# Redesigning a minibinder against an M23 family peptidase

The target is an M23 family peptidase from Methanohalophilus, possibly a single domain of it.

Target sequence: MEAENEKNCPLPVSVHIPDDGEAGCFWEDRKDRHHCGIDLYAEKGTPVFAIEEGEVVEIEIMTSSSMIEYWNETYHLIVRGNSGTYYKYGEMCITIPEKGSRVKKYDRIGEVGQVLNPAMIDSTSPRYIQALKGKNPAMLHLEIWEKYPVTDHKLYLGGNWFESKKPPGLLNPLHYLHK

Starting binder: QKDLTLRELIKEAAEEAGMSEENARKMFKQIKKYFPEYFSEDFVNADDDDTVLSAEDVKMFFRIVRMPPH

Predicted structure:
């Protein structure tokens, strides 16, 4: 077994992986919802690499200015890994492979995006969004599932879960990543 | 969560988001236009301030209003 020599982080090794209790951690309590993955904070344009070899099964627009005026266009991409583990890479500004194609471990599959467009945030924006204009973080949103990620609109929205019980098949990404 | 008229929803949304009622009304129109699959047809088609909106739709609306950028 060569696991101790294998890099599983989808971003450059210097990127901090949030621990329990930190912003963007897995299952972070967000009042009426819980975080389904982890947020890996990194500069917009940072390359994203596949964690496991597999098939790209989904690519979708996640955010766009046509949805909310102060949003940039970002995507999520789902890889069904050869092990049967699903990896959802979210909030990317660029995706590289096509749906149905295969990727190898360490292939570049996209770039870290940035959801908020500060040029479109002004006094007409929600107050909590105005507060983020000077703190506009960029990140990869990563979810890991042991089955195809759930898409029920009543339970899931934007990487968050609206019940206190975790969805079936949701995994804690912290245990999958090597720092 | 309880049923609200559209007028009440706009007032609560403005309060929640710290914005004017005019801007909350723009947000309501944008949300129903771009997230129609999350709501009943009655909510998507609502235009009259006295229209009663179901508790389920109101709850979903505020979930979207509170959606963080990450």
């Amino acid at each position: 077994m060569e696991a101790e020599n294998e890099k599983n982080c989808p971003l450059p090794v210097s990127v901090h992986i949030p621990d329990d209790g930190e912003a963007g951690c897995f299952w972070e309590d967000r009042k009426d919802r819980h975080h389904c993955g982890i947020d890996l904070y990194a500069e917009k344009g940072t390359p994203v690499f596949a964690i496991e070899e597999g098939e790209v099964v989904e690519i979708e627009i996640m955010t766009s200015s046509s949805m909310i005026e102060y949003w940039n266009e970002t995507y999520h991409l789902i890889v069904r890994g050869n092990s049967g583990t699903y990896y959802k890479y979210g909030e990317m500004c660029i995706t590289i492979p096509e749906k149905g194609s295969r990727v190898k471990k360490y292939d570049r599959i996209g770039e870290v995006g940035q959801v908020l467009n500060p040029a479109m945030i002004d006094s007409t924006s929600p107050r909590y969004i105005q507060a983020l204009k000077g703190k506009n973080p960029a990140m990869l949103h990563l979810e890991i599932w042991e089955k195809y990620p759930v898409t029920d609109h009543k339970l899931y929205l934007g990487g968050n879960w609206f019940e206190s019980k975790k969805p079936p098949g949701l995994l804690n990404p912290l245990h999958y990543l090597h720092k | 969560q309880k049923d609200l008229t559209l007028r009440e929803l706009i007032k609560e949304a403005a309060e929640e988001a710290g914005m004017s009622e005019e801007n909350a009304r723009k947000m309501f129109k944008q949300i129903k236009k771009y997230f129609p699959e999350y709501f009943s047809e009655d909510f998507v088609n609502a235009d009259d301030d006295d229209t009663v909106l179901s508790a389920e739709d109101v709850k979903m609306f505020f979930r979207i209003v509170r959606m963080p950028p990450h």

All structures and outcomes here come from computation, not from measurements of affinity.

## Round 1

What does F62K, in the binder's fourth helix, do for the starting design?

It is predicted to strengthen binding greatly. F62 only grazes target R33, and the lysine has no lasting contact, so the site itself does not explain the gain. Elsewhere, binder S20 forms a backbone hydrogen bond with target T124 and binder M27 meets target I68, while binder A17 leaves target P126. Replacing a little-used hydrophobic ring may help the binder settle differently. This design becomes the baseline, the best so far, on which further mutations are made.

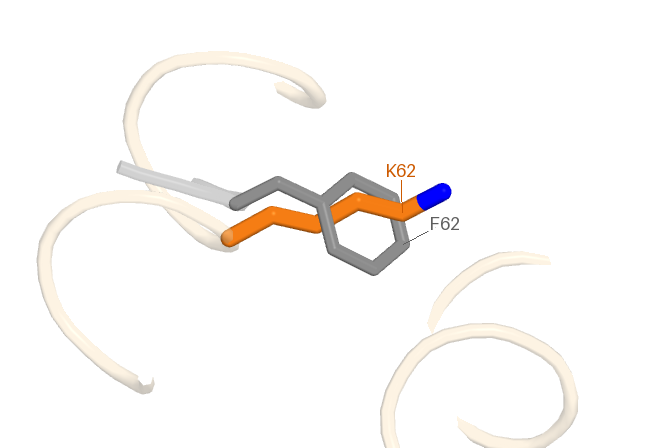
F62K, with no target residue near enough to draw; close-ups show the old side chain in gray, the new one in orange and target residues in blue. These views use one predicted model apiece and draw its polar contacts as dashes; the text goes by what most predictions agree on, which may be fewer bonds.

## Round 2

How does the baseline respond to M19S, in the loop after helix 1, together with R66V in helix 4?

The pair is predicted to weaken binding sharply. M19 lies against target S125 and P126, whereas the short serine reaches only P126. V66 loses the backbone hydrogen bond that R66 makes to target R33, and its binder neighbor V65 loses one to target Y128. Either the smaller contact surface or the disturbed backbone could be responsible. Neither mutation is kept.

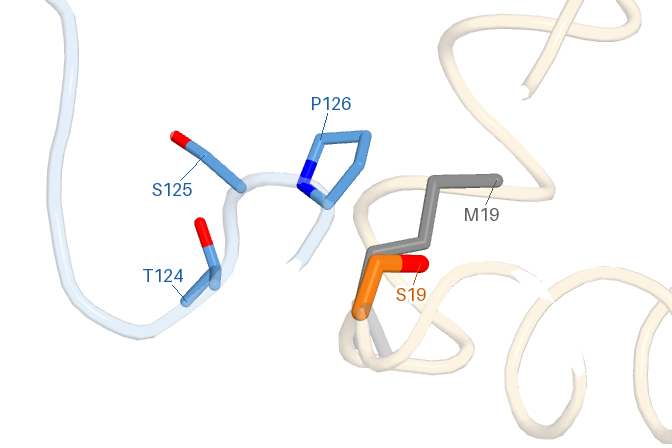
M19S beside target T124, S125 and P126.

## Round 3

What follows from E15L in helix 1 and Q30E in helix 2?

Binding is predicted to weaken greatly, and the baseline stands. Binder E15 brushes target R127, and leucine gives up that touch along with the complementary charge. Binder Q30 rests against target M67, but glutamate only skims target S66 and M67. A negative charge may be unwelcome so near target E69, though the two mutations cannot be separated.

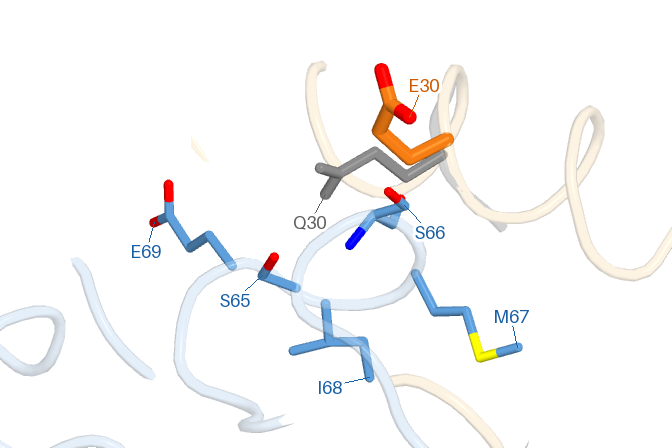
Q30E with target S65, S66, M67, I68 and E69.

## Round 4

What happens with F35Y, in the loop after helix 2, and R63K in helix 4?

A large weakening of binding is predicted, so both are dropped. Binder F35 nestles against target M67 and W71, which tyrosine hardly reaches; its hydroxyl may suit this nonpolar patch poorly. K63 still meets target F162 but lacks the arginine's hydrogen bond to the backbone of target K154. A new contact between binder P69 and target I129 does not compensate.

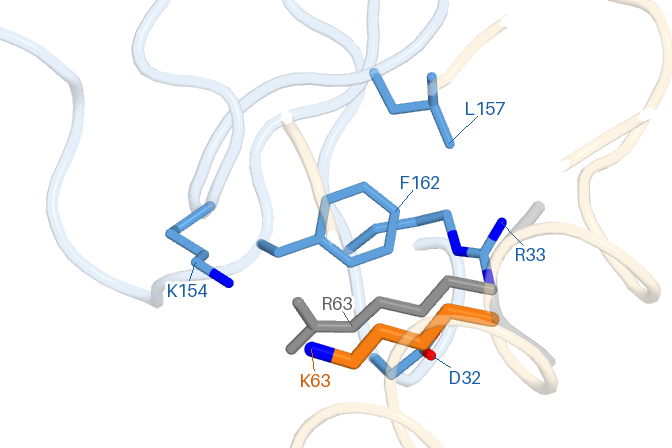
R63K among target D32, R33, K154, L157 and F162.

## Round 5

How does the binder fare with E16Q in helix 1 and R63E in helix 4?

These mutations are predicted to weaken binding severely and are discarded. The modelled complex is too uncertain for its contacts to be read. In the baseline, E16 lightly touches target R127, while R63 engages target K154 and F162. Reversing the charge near target D32 is a plausible cause, but neutralizing E16 may contribute.

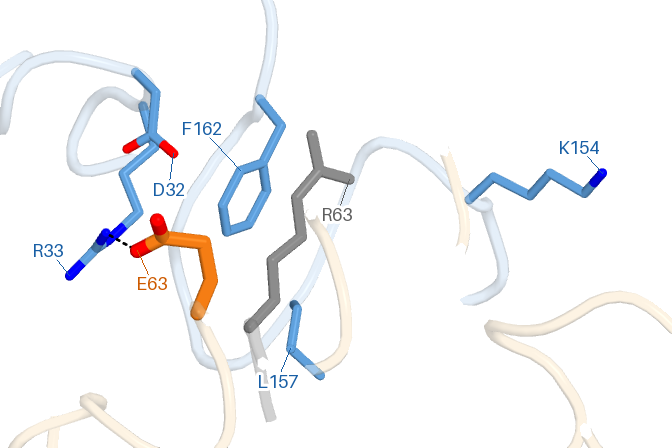
R63E with target D32, R33, K154, L157 and F162.

## Round 6

What comes of pairing the loop mutation M19Q with H70Y at the binder's C-terminus?

Together they are predicted to weaken binding greatly, leaving the baseline in place. The contacts offer little explanation. Q19 still lies against target S125 and P126. Y70 keeps the histidine's backbone hydrogen bond to target R30 and its contact with target M139, and adds target P137. A polar amide may be a poor partner for the proline ring, or tyrosine may be too bulky for the terminal site.

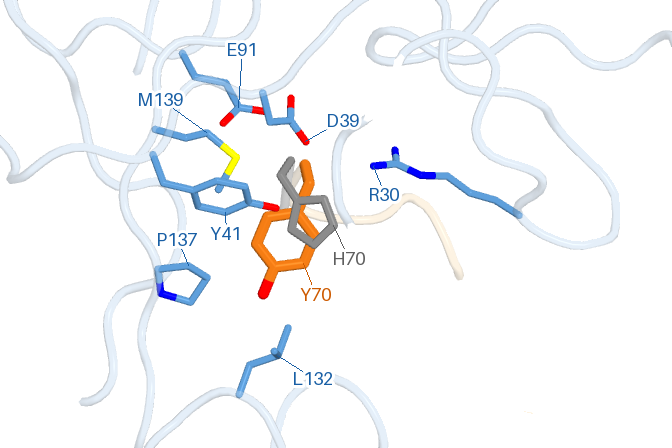
H70Y among target R30, D39, Y41, E91, L132, P137 and M139.

## Round 7

What is the effect of N23M in helix 2, E37Q in the following loop and M67L in the binder's tail?

The trio is predicted to strengthen binding and becomes the baseline. Binder M23 keeps the asparagine's contact with target T124 and extends to target E69. Binder L67, like the methionine before it, sits against target W71 and L157 and hydrogen-bonds through its backbone to target Y128. Q37 loses the glutamate's hold on target H153.

Nearby, binder F35 gains target L157, and binder Y38 shifts from target H153 to K154 and the backbone of Y156. Binder R63 loses its hydrogen bond to target K154, so that bond appears dispensable. Better nonpolar packing may explain the gain, but no single mutation can be credited.

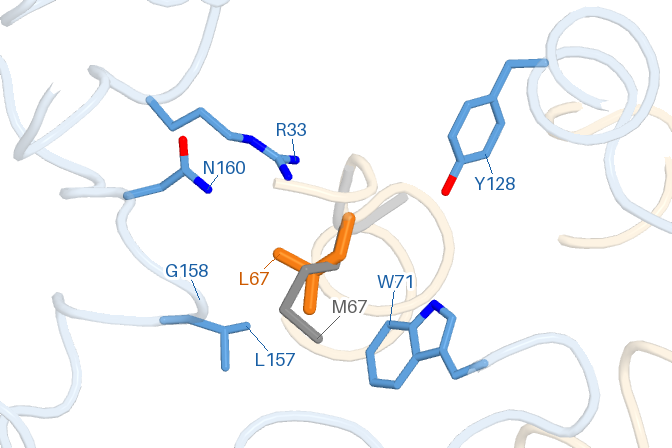
M67L with target R33, W71, Y128, L157, G158 and N160.

## Round 8

Where does the baseline go with R63K and the tail mutation P69T?

It moves toward weaker predicted binding, so neither is adopted. K63 preserves the arginine's backbone hydrogen bond to target R33 and its contact with target F162. Binder P69 fits against target V115, L116 and L132, but threonine misses L132. Contacts from binder M27 to target I68 and from the backbone of binder H70 to target E91 also disappear. Proline's rigid, nonpolar ring may position the tail, although the lysine could share the blame.

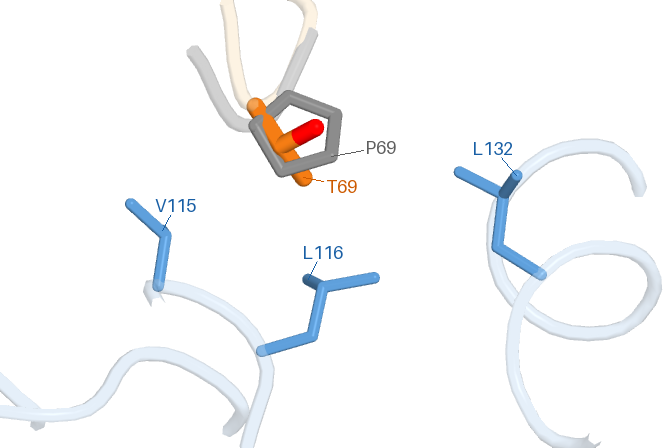
P69T beside target V115, L116 and L132.

## Round 9

What do M23N and I31Y, both in helix 2, do?

They are predicted to weaken binding substantially and are set aside. The restored asparagine hydrogen-bonds to the backbone of target T124 but no longer reaches target E69. Y31 meets target I68, where the isoleucine had no regular target partner. Meanwhile, binder M27 moves from target I68 to Y70 and P126, and binder G18 loses its backbone bond to target R127. The large ring may displace M27, though the reversal at 23 may matter too.

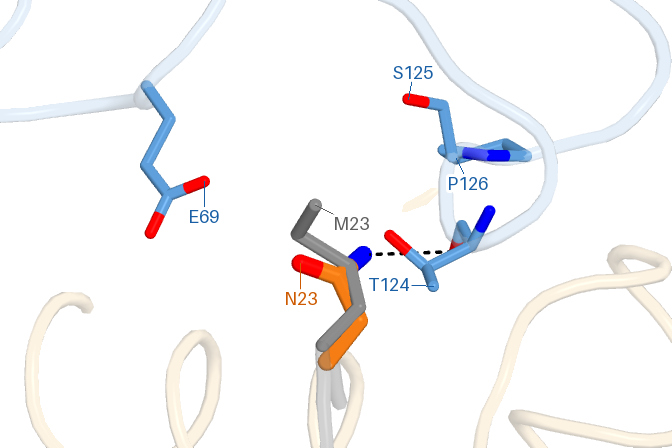
M23N with target E69, T124, S125 and P126.

## Round 10

How do S20A before helix 2, Y34H within it and L67P in the tail play out?

This combination is predicted to weaken binding, and the baseline holds. A20 retains the serine's backbone bond to target T124. H34 keeps the tyrosine's contacts with target S66 and M67 and adds a hydrogen bond to the S66 backbone. P67 touches target Y128 but loses the backbone bond to it, consistent with proline's missing amide hydrogen. It also leaves target W71 and L157, and binder P69 comes away from target V115, L116 and L132. The disrupted tail is the likeliest cause, though it is not tested alone.

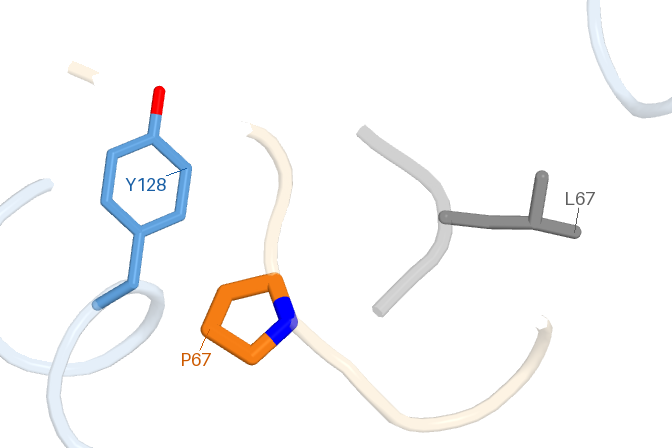
L67P beside target Y128, with the old binder laid onto the new pose.

## Round 11

What does R66L do on its own in helix 4?

It is predicted to leave binding essentially unchanged and is not carried forward. In this baseline, R66 only brushes target R33 and Y128. Leucine lies against Y128 and makes a backbone hydrogen bond to R33. The positive charge therefore seems unnecessary, and the loss in round 2 may reflect M19S or valine's poorer fit to a helix.

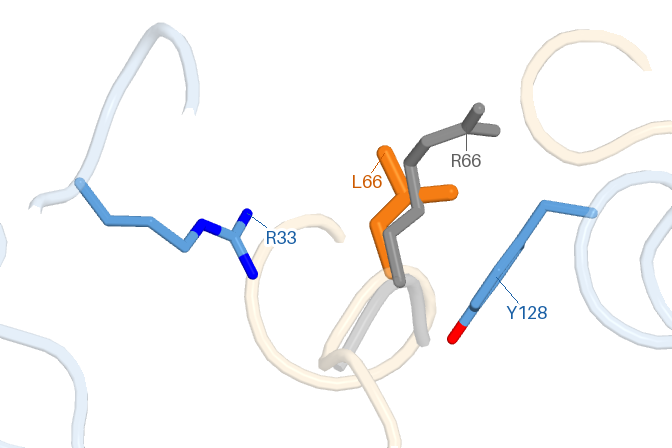
R66L with target R33 and Y128.

## Round 12

What results from A17F in helix 1 and Y38A in the loop after helix 2?

Binding is predicted to strengthen, giving a new baseline. F17 keeps the alanine's backbone bond to target R127, although binder G18 loses its own. A38 gives up the tyrosine's packing with target K154 and L157 and its hydrogen bond to the target Y156 backbone. These local changes do not explain the gain. Farther away, binder H70 acquires a contact with target H141 and a hydrogen bond to the backbone of target G158, suggesting that one or both mutations let the tail seat better.

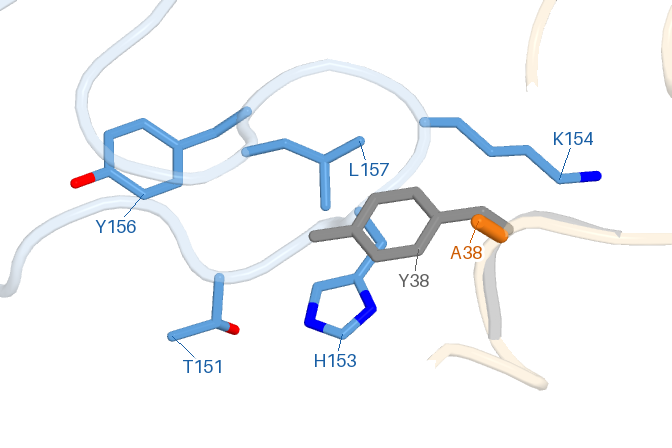
Y38A near target T151, H153, K154, Y156 and L157.

## Round 13

How does H70S alone affect the binder's C-terminus?

Predicted binding stays about level, and histidine is retained. H70 fills a site lined by target D39, E91, M139, H141 and G158. Serine covers less of it but keeps the backbone bonds to target R30 and E91 and hydrogen-bonds to target H35, D39 and H141. These polar contacts may offset the lost packing, which includes that of binder P69 with target L132.

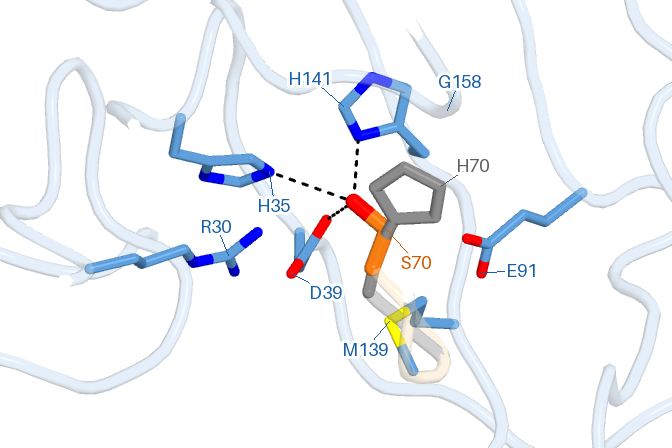
H70S among target R30, H35, D39, E91, M139, H141 and G158.

## Round 14

What do Q30H in helix 2, R63V in helix 4 and L67I in the tail do together?

They are predicted to weaken binding greatly, and none is kept. Binder Q30 hydrogen-bonds to the backbones of target S65 and S66 and rests on target M67; histidine retains only the S66 bond. V63 keeps the contacts with target R33 and F162 but brings no positive charge to target D32, which it now touches. I67 holds target Y128 and L157 yet loses W71, perhaps because it branches closer to the backbone than leucine. Any of these could contribute.

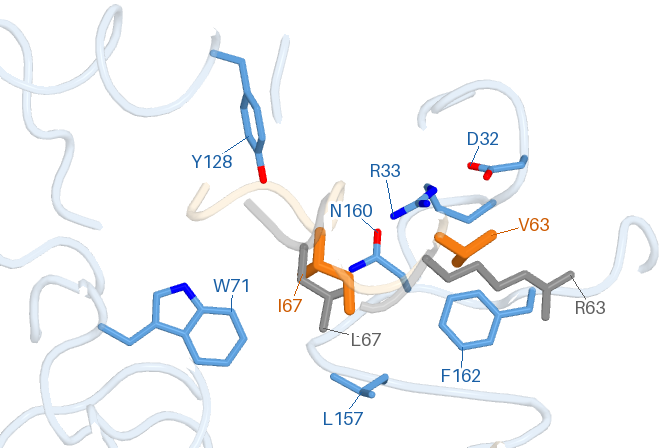
L67I and R63V with target D32, R33, W71, Y128, L157, N160 and F162.

## Round 15

What happens when R63E is the only mutation?

Predicted binding weakens sharply, so arginine stays. Glutamate preserves the backbone bond to target R33 and the contact with target F162, but places a negative charge next to target D32. Binder H70 also loses its backbone bond to target E91. Repulsion is a reasonable inference and fits round 5. It cannot account for the lysine or valine designs, whose losses may involve their other mutations or arginine's particular shape.

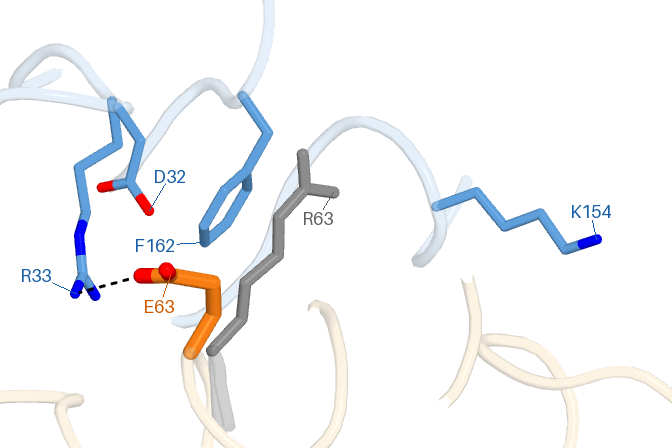
R63E beside target D32, R33, K154 and F162.

## The final design

The best design is the baseline from round 12, carrying A17F, N23M, E37Q, Y38A, F62K and M67L. Its interface is modelled with confidence, and it is predicted to bind much more strongly than the starting design.

Final binder: QKDLTLRELIKEAAEEFGMSEEMARKMFKQIKKYFPQAFSEDFVNADDDDTVLSAEDVKMFKRIVRLPPH

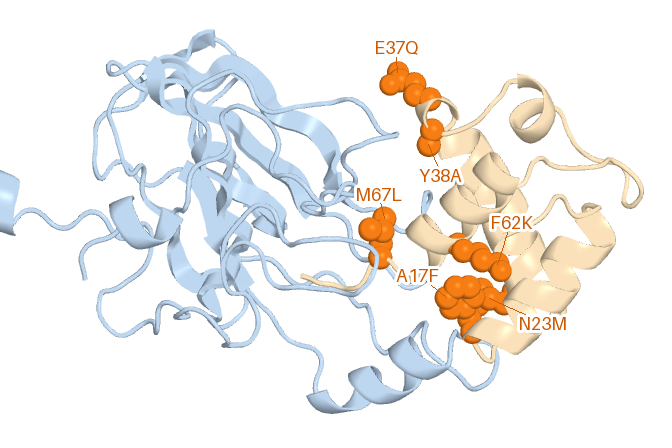
The whole final complex, with the target in pale blue, the binder in pale orange and the side chains that differ from the start as orange spheres.

## What this target wants from a binder

The predictions favor a well-seated C-terminal segment. Binder R63 lies against target F162 near the acidic D32, and glutamate here is the clearest thing to avoid. The backbones of binder V65 and L67 hydrogen-bond to target Y128. Position 67 suits an unbranched methionine or a leucine that reaches target W71 and L157, while proline at 69 fits target V115, L116 and L132. Position 70 accepts histidine or serine in its largely polar site, and 66 accepts arginine or leucine.

Along helix 2 and its flanking loops, the predictions favor methionines at binder 19, 23 and 27, covering target P126, T124 and I68 respectively. They also favor a neutral glutamine at 30 for the target S65–S66 backbone and phenylalanine at 35 against target M67 and L157. Designs with polar residues at 19, tyrosine at 31 or 35, or proline or isoleucine at 67 all fare worse, though always alongside other mutations.

Finally, large aromatic side chains are not favored everywhere: lysine does much better than phenylalanine at binder 62, and the best design does without the tyrosine at 38.